The binder, a nanobody, covers a surface of L-dopachrome isomerase from a Lentisphaerota bacterium that is made almost entirely of loops. It includes the enzyme's N-terminus, neighboring internal loops and the C-terminal tail, and mixes aromatic and charged side chains. All structures are models, and the effects on binding are estimates that have not been tested experimentally.

Target sequence: MPTIQATLSRKLDTPVQEQLALDLSSATARILGKPEDYVQVVVSDGAVATFAGKRVDDSAFVRVYSIGEYKPEACKKLSAEYAAIFQKAGVAPERLYVNFCVQAGSHWGWKDQTFG

Starting nanobody: QVQLQESGGGLVQPGGSLRLSCAASGSVSTIFMMGWYRQAPGKQREQVATILGSGGTDYADSVKGRFTISRDNAKNTVYLQMNSLKPEDTAVYYCNADAQDRDYGSVWSWGQGTQVTVSS

Predicted complex (target, then binder):
């Protein structure tokens, strides 16, 4: 059920982008204690990004959508783990923002149903 | 935290039927999904059937048409009707739930499992 949406400023080769998505999926399932079966990762690259008022090529923004809020400890662990994963993909940790976005079960569709 | 208790496992001949039950208790609040996974010896745990808060269902291809998941919301109980059982259905069956945690977020809870053995 978590969906990780990542947007990077740097254009990545396809194998690097794929490995990034797989690493995010695995880490998220492990830290949240959830089956990876319901983890979705979507990665986009080559975005125009600024940070501190300057054009940057080593930045990323991550939105983590979930049903129900995660504990602060889980958010800290995810943020730290993501920083390490994105650093392997050339993202500076100081130019990575991670937002944790909560959805009601009734606002999360899957197939012809919702979770709420 | 939600506590899950399975029942209904046992030994059955090929082509037979079993009905598994899983009751949720404890600090039960919003349950976003409940379902069944199974694990055979030496294999990874796999999804069998899931029922969502909205009532929608999802099945593994290997059990589609043979197994039916249902839920009694008043009792916080999920059922798995297992028909036309095959030897390859032999596994420990685990109930699971993804439910709102009392402190924050949603947490997956797992039952202790119930053995299903399909053998002549």
């Amino acid at each position: 059920m978590p969906t990780i949406q990542a947007t990077l400023s740097r254009k990545l080769d396809t194998p690097v982008q794929e490995q990034l998505a797989l690493d995010l999926s695995s880490a998220t399932a492990r830290i949240l204690g959830k089956p990876e079966d319901y983890v979705q990762v979507v990665v986009s690259d080559g975005a125009v990004a600024t940070f501190a008022g300057k054009r940057v090529d080593d930045s990323a923004f991550v939105r983590v959508y979930s049903i129900g809020e995660y504990k602060p400890e889980a958010c800290k662990k995810l943020s730290a783990e993501y920083a390490a994963i994105f650093q392997k993909a050339g993202v500076a940790p100081e130019r990575l923002y991670v937002n944790f976005c909560v959805q009601a079960g009734s606002h999360w569709g899957w197939k012809d149903q919702t979770f709420g | 935290q939600v506590q899950l208790q399975e029942s209904g496992g046992g030994l059955v001949q090929p082509g037979g039927s079993l009905r598994l039950s899983c009751a949720a208790s404890g600090s039960v609040s919003t349950i976003f999904m409940m379902g069944w996974y199974r694990q055979a010896p030496g294999k990874q745990r796999e999804q069998v059937a899931t029922i969502l808060g909205s009532g929608g269902t999802d099945y593994a291809d290997s059990v589609k048409g043979r197994f039916t998941i249902s839920r009694d919301n008043a009792k916080n109980t999920v059922y798995l009707q297992m028909n036309s059982l095959k030897p390859e259905d032999t596994a420990v069956y685990y109930c699971n739930a993804d439910a709102q945690d009392r402190d924050y977020g949603s947490v997956w809870s797992w039952g202790q499992g119930t053995q299903v053995t399909v053998s002549s």

Residues are numbered sequentially along each chain, not by an antibody scheme. Every mutation is in the binder, and each variant is made from and compared with the best design so far, the incumbent.

## Variant 1

V28I and F32Y, both in CDR1, leave predicted affinity essentially unchanged. One adds a methylene group and the other a ring hydroxyl. Neither this variant nor the starting design can be placed reliably on the target, so there are no contacts to interpret, and the starting design remains the incumbent.

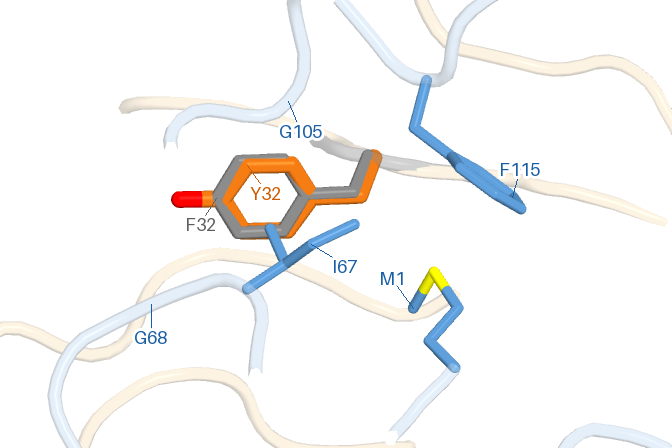
F32Y near target Met1, Ile67, Gly68, Gly105 and Phe115, with the old side chain in gray, the new one in orange and target residues in blue. Throughout, dashed lines are the polar contacts of just the one model drawn; the text counts only contacts that most of the models share.

## Variant 2

With F32W in CDR1 and W108F in CDR3, predicted affinity increases. A credible binding mode now emerges: binder Trp32 lies against target Ile67, Gly68 and Phe115, while binder Phe108 rests on target Lys34, Pro35 and Tyr38. Both rings find largely nonpolar surfaces, although their contributions cannot be separated. This variant becomes the incumbent.

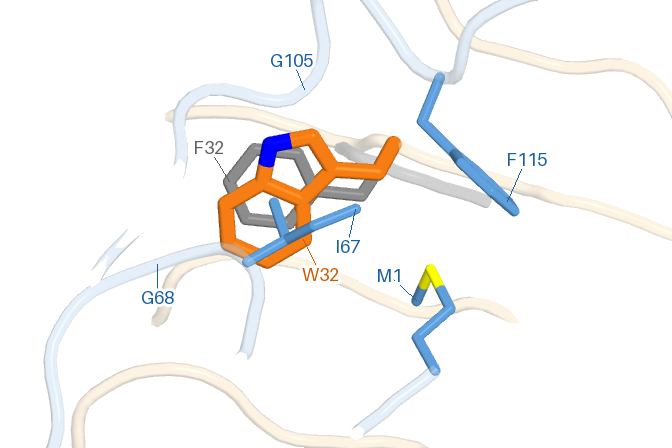
F32W beside target Ile67, Gly68 and Phe115.

## Variant 3

The CDR3 pair D98A and S106G gives a much poorer predicted binder, which can no longer be positioned with confidence. In the incumbent, Asp98 touches target Met1 and forms a salt bridge with Lys34. Binder Ser106 hydrogen-bonds to that same lysine and to the Ile67 backbone, contacts Gly68, and pairs its main chain with that of Glu69. Stripping both polar side chains probably leaves target Lys34 without its partners.

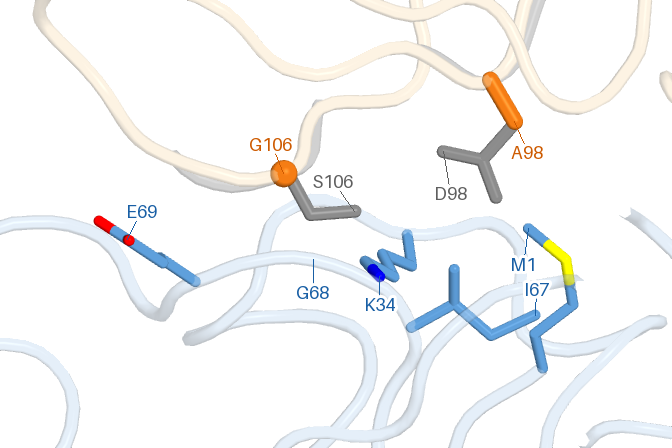
S106G and D98A with target Met1, Lys34, Ile67, Gly68 and Glu69.

## Variant 4

Predicted affinity decreases with G105E and S106W in CDR3. Binder Glu105 gains a salt bridge to target Lys71, which the glycine only grazed. Trp106, however, leans on target Met1 and Lys34 and keeps none of the serine's hydrogen bonds, while binder Tyr37 loses its bond to target Tyr38. The indole seems too large for the serine's site, and the new charge pair apparently does not compensate.

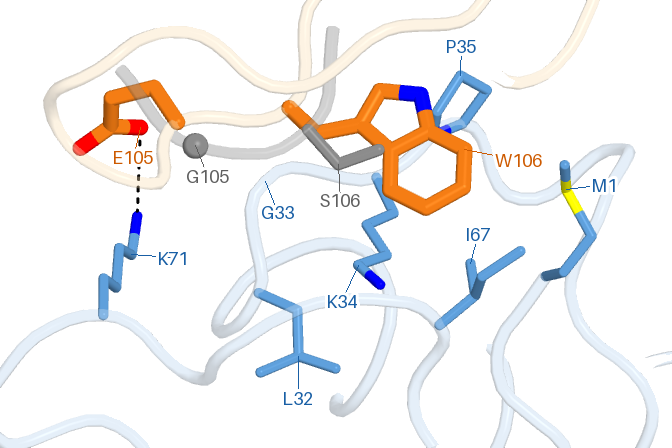
S106W and G105E near target Met1, Lys34, Ile67 and Lys71, with the old binder laid onto the new pose.

## Variant 5

Combining G56H in CDR2 with S106Q in CDR3 makes a poorer predicted binder. His56 turns a marginal contact with target Gln113 into a hydrogen bond. Gln106 keeps the main-chain pairing with target Glu69 and reaches Tyr70, but loses the bonds to Lys34 and Ile67. Several binder contacts with target Phe115 also disappear. Polarity alone may be insufficient at position 106 when the side chain is longer.

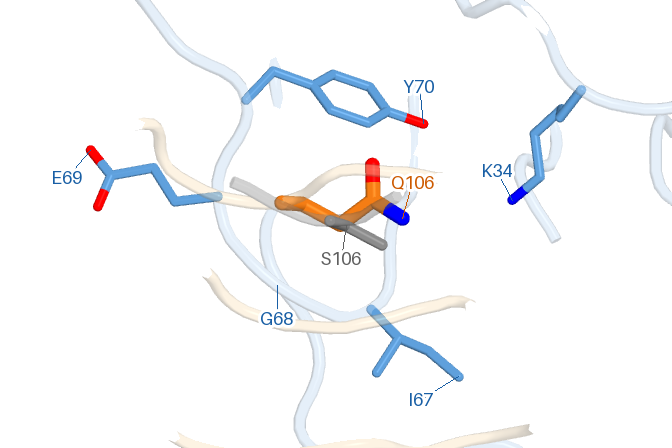
S106Q among target Lys34, Ile67, Gly68, Glu69 and Tyr70.

## Variant 6

D98P and F108P, both in CDR3, cause a large decrease in predicted affinity, and no dependable binding mode remains. The mutations remove the carboxylate that paired with target Lys34 and the ring that covered Lys34, Pro35 and Tyr38. Proline also restricts the backbone and lacks an amide hydrogen, so distortion of CDR3 may compound the loss.

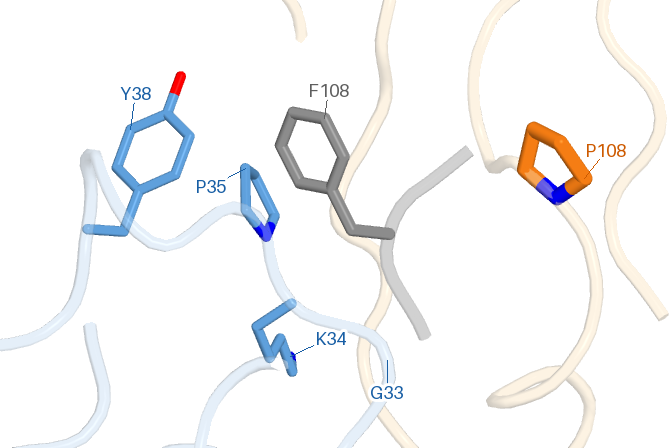
F108P near target Gly33, Lys34, Pro35 and Tyr38, with the variant laid onto the earlier design's pose.

## Variant 7

The variant carrying S54N in CDR2 and S106F in CDR3 is a poorer predicted binder, and its placement is uncertain. Ser54 had bonded to the backbone of target Thr114, a role asparagine could plausibly fill. Phenylalanine cannot replace the hydroxyl of Ser106 and needs far more room, making it the likelier cause.

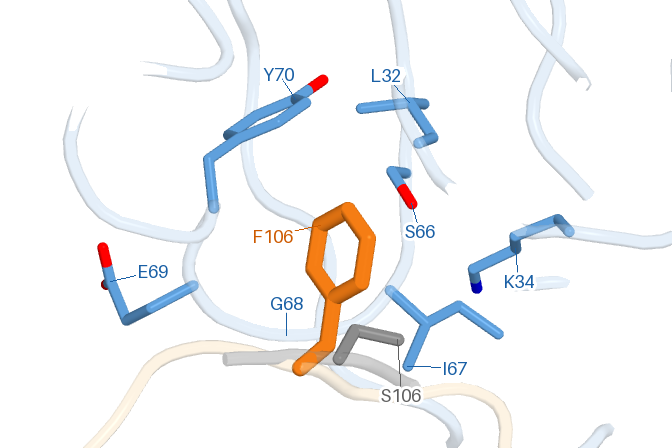
S106F with target Lys34, Ile67, Gly68, Glu69 and Tyr70.

## Variant 8

G53M and T57S in CDR2 make no appreciable difference to predicted affinity. Met53 touches the target's terminal Gly116, in place of the glycine's main-chain bond to Phe115, and Ser57 no longer holds target Gln113. Nearby, hydrogen bonds to target Tyr38 shift from binder Tyr37 to Gln47 and Thr50. Gains and losses appear to balance, and the incumbent stands.

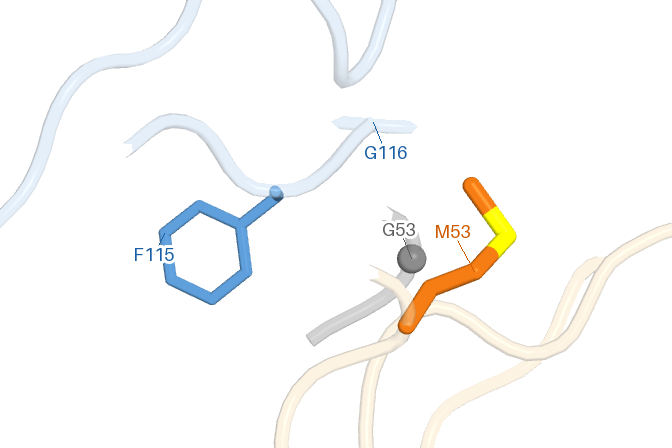
G53M next to target Phe115 and Gly116.

## Variant 9

Predicted affinity also holds steady with S54N and T57V in CDR2, so neither is kept. Asn54 preserves the bond to the target Thr114 backbone, bonds to its side chain too, and contacts Gly116. Val57 loses the main-chain bond to target Gln113, and contacts with Phe115 thin out. Asparagine thus looks tolerable at position 54, which supports suspecting Phe106 in variant 7.

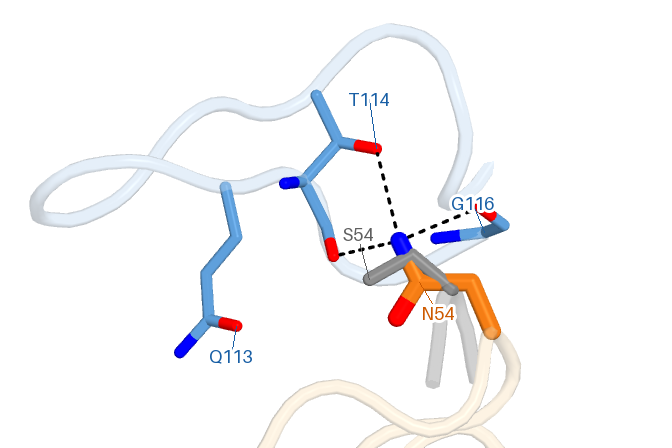
S54N beside target Gln113, Thr114 and Gly116.

## Variant 10

M33W in CDR1 and L52S in CDR2 yield a poorer predicted binder. Trp33 retains the methionine's contacts with target Tyr38 and Phe115 and adds Met1. Leu52 had nestled among target Trp110, Gln113 and Phe115; serine gives up Trp110 and hydrogen-bonds to Gln113 and the Thr114 backbone. These bonds may be a poor trade for nonpolar burial, or the larger Trp33 may crowd its neighbors.

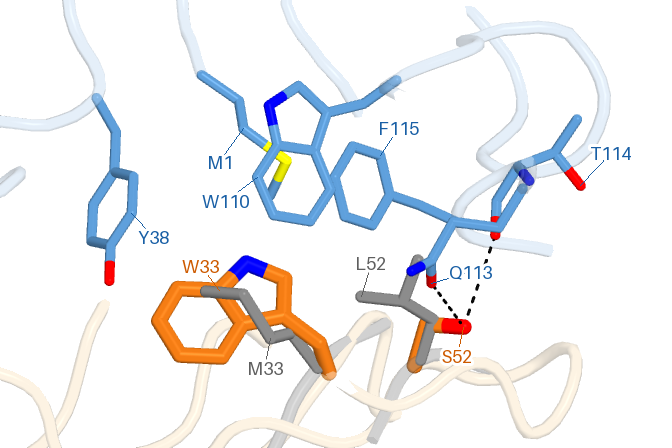
L52S and M33W with target Met1, Tyr38, Trp110, Gln113, Thr114 and Phe115.

## Variant 11

V28I and S29I in CDR1 produce a better predicted binder. Neither position touches the target consistently, before or after, so direct contacts do not explain the gain. Elsewhere, binder Met33 reaches target Met1, Tyr37 bonds to target Asp37, and Ser106 meets target Tyr70. The isoleucines might act through the shape of CDR1, and both carry forward in the new incumbent.

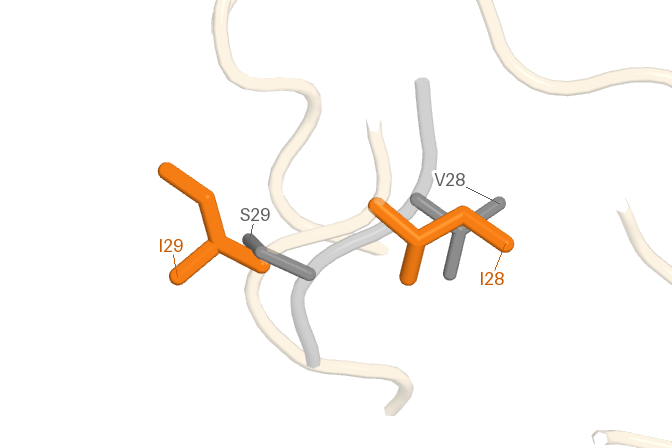
V28I and S29I, with no target residue close enough to be drawn.

## Variant 12

When S54N is paired with G56P in CDR2, predicted affinity decreases. Asn54 keeps the bond to the target Thr114 backbone, but Pro56 merely rests against target Gln113, where the glycine made a main-chain hydrogen bond. The bonds from binder Gly53 to target Phe115 and from Ser106 to target Lys34 are lost too. Since Asn54 was tolerated in variant 9, the rigid proline is the stronger suspect.

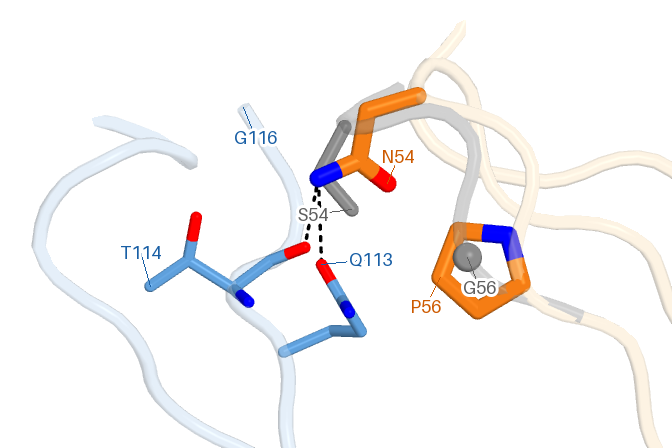
S54N and G56P along target Gln113, Thr114 and Gly116.

## Variant 13

W32M in CDR1 with G53V in CDR2 gives a poorer predicted binder. Met32 keeps the tryptophan's contact with target Ile67 but not Gly68, and Val53 only skims the target's tail, losing the main-chain bond to Phe115. In CDR3, Gln100 and Ser106 release target Glu69 and Lys34, respectively. A flat ring may suit position 32 better, though the branched valine could share the blame.

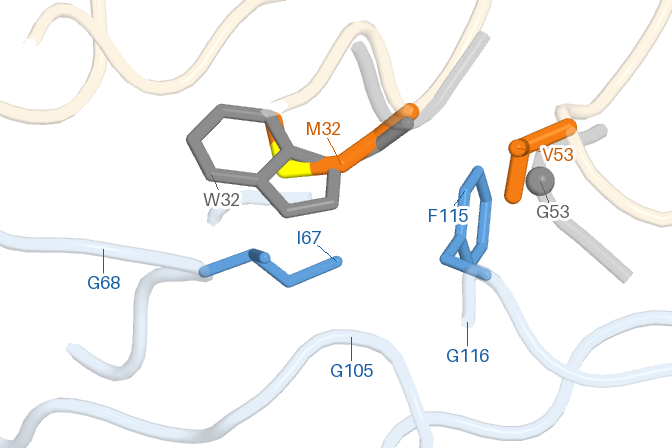
W32M and G53V near target Ile67, Gly68, Phe115 and Gly116.

## Variant 14

Predicted affinity decreases for the CDR2 mutations S54H and T57Q. His54 maintains the bond to the target Thr114 backbone and adds contact with Gly116, while Gln57 makes a main-chain bond to target Gln113, which the incumbent's threonine hardly reaches. Binder Met33 loses target Met1, but the contacts offer no clear explanation for the result.

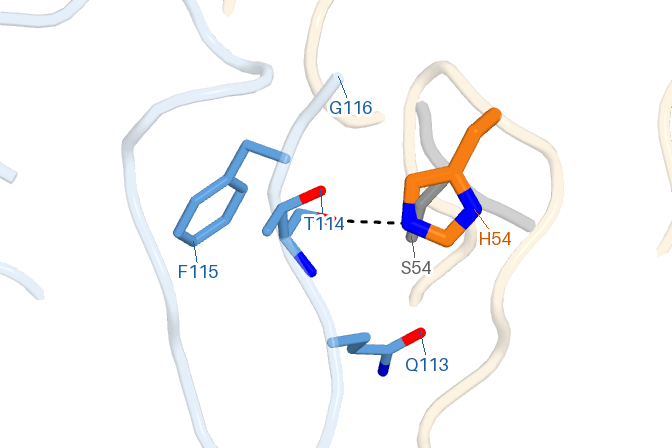
S54H with target Gln113, Thr114, Phe115 and Gly116.

## Variant 15

W32F in CDR1 and T50L in CDR2 together increase predicted affinity. Phe32, the starting residue restored, still covers target Ile67 and Gly68 and also reaches target Gly105, so tryptophan appears unnecessary here. Thr50 only brushed target Tyr38, whereas Leu50 sits against target Trp110, a good match between an aliphatic side chain and an indole. Either mutation could account for the gain, and both enter the incumbent.

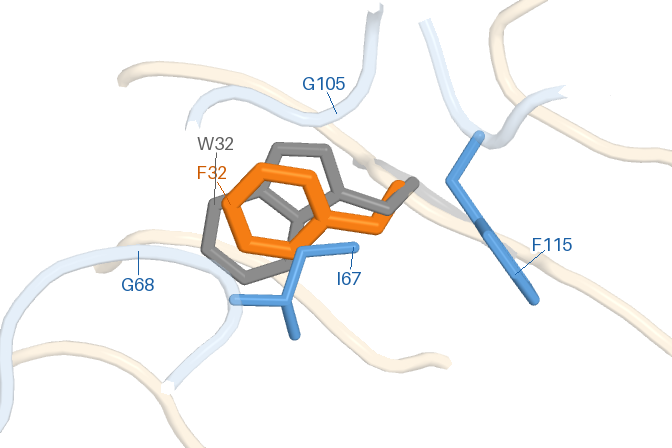
W32F beside target Ile67, Gly68, Gly105 and Phe115.

## Variant 16

L50A in CDR2 and Q100T in CDR3 result in a poorer predicted binder. Ala50 loses the leucine's contact with target Trp110, and Thr100 loses the glutamine's hydrogen bond to the target Glu69 backbone. Binder Phe32 also slips away from target Gly68 and Gly105. Both replacements seem too short to reach their former partners.

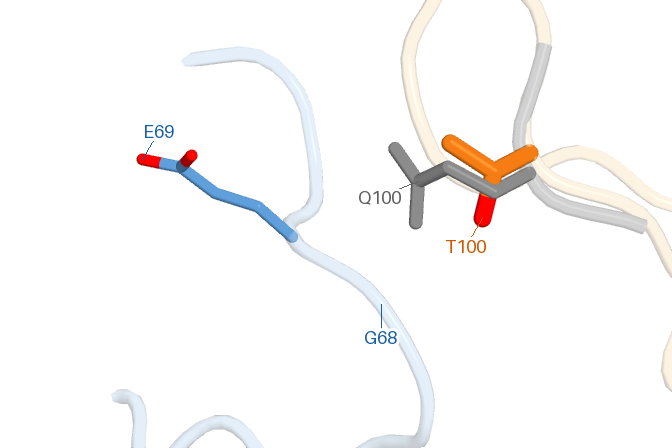
Q100T near target Gly68 and Glu69.

## Variant 17

With T57L in CDR2 and S106H in CDR3, predicted affinity decreases. Leu57 keeps the main-chain bond to target Gln113 that threonine makes in this incumbent. His106 preserves the bonds to the target Ile67 and Glu69 backbones and adds one to Tyr70, but loses Lys34 and Gly68. As with the other replacements of Ser106, losing the bond to the lysine is a plausible cost.

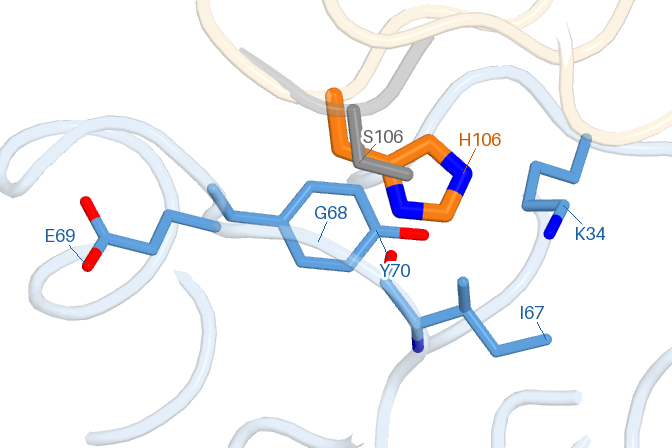
S106H among target Lys34, Ile67, Gly68, Glu69 and Tyr70.

## What the predictions favor

Variant 15 is the best design overall. It differs from the start by V28I, S29I, T50L and W108F and is a much better predicted binder, although its modeled interface is only moderately certain.

Final nanobody: QVQLQESGGGLVQPGGSLRLSCAASGSIITIFMMGWYRQAPGKQREQVALILGSGGTDYADSVKGRFTISRDNAKNTVYLQMNSLKPEDTAVYYCNADAQDRDYGSVFSWGQGTQVTVSS

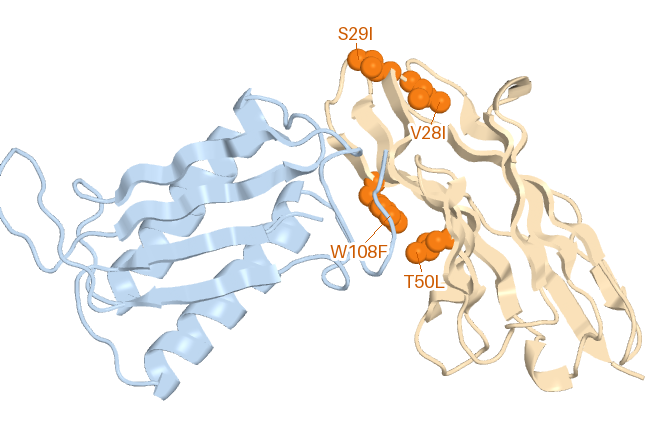
The final complex, with the target in pale blue, the binder in pale orange and side chains that differ from the start as orange spheres.

The predictions favor a CDR3 that supplies target Lys34 with an acid at position 98 and a small hydroxyl at 106, with Phe108 lying over Lys34 and Pro35. Ser106 and Gln100 also bond to the backbone of the target's Ile67–Glu69 stretch. Every variant replacing Asp98 or Ser106 is a poorer predicted binder, though each carries a second mutation.

Nonpolar patches favor an aromatic ring at binder position 32 over target Ile67 and Gly68, Met33 against Tyr38 and Phe115, and leucines at 50 and 52 against Trp110 and Phe115, respectively. Around these, binder Tyr37 and Gln47 hydrogen-bond to target Tyr38, Ser54 to Thr114, and Asp58 pairs with target Lys111. Isoleucines at 28 and 29 are favored together despite making no steady contact.

The models argue against bulk at 106, prolines at 56, 98 or 108, and shortening the side chains at 50, 52 or 100. Extra contacts along the target's tail do not by themselves signal higher predicted affinity.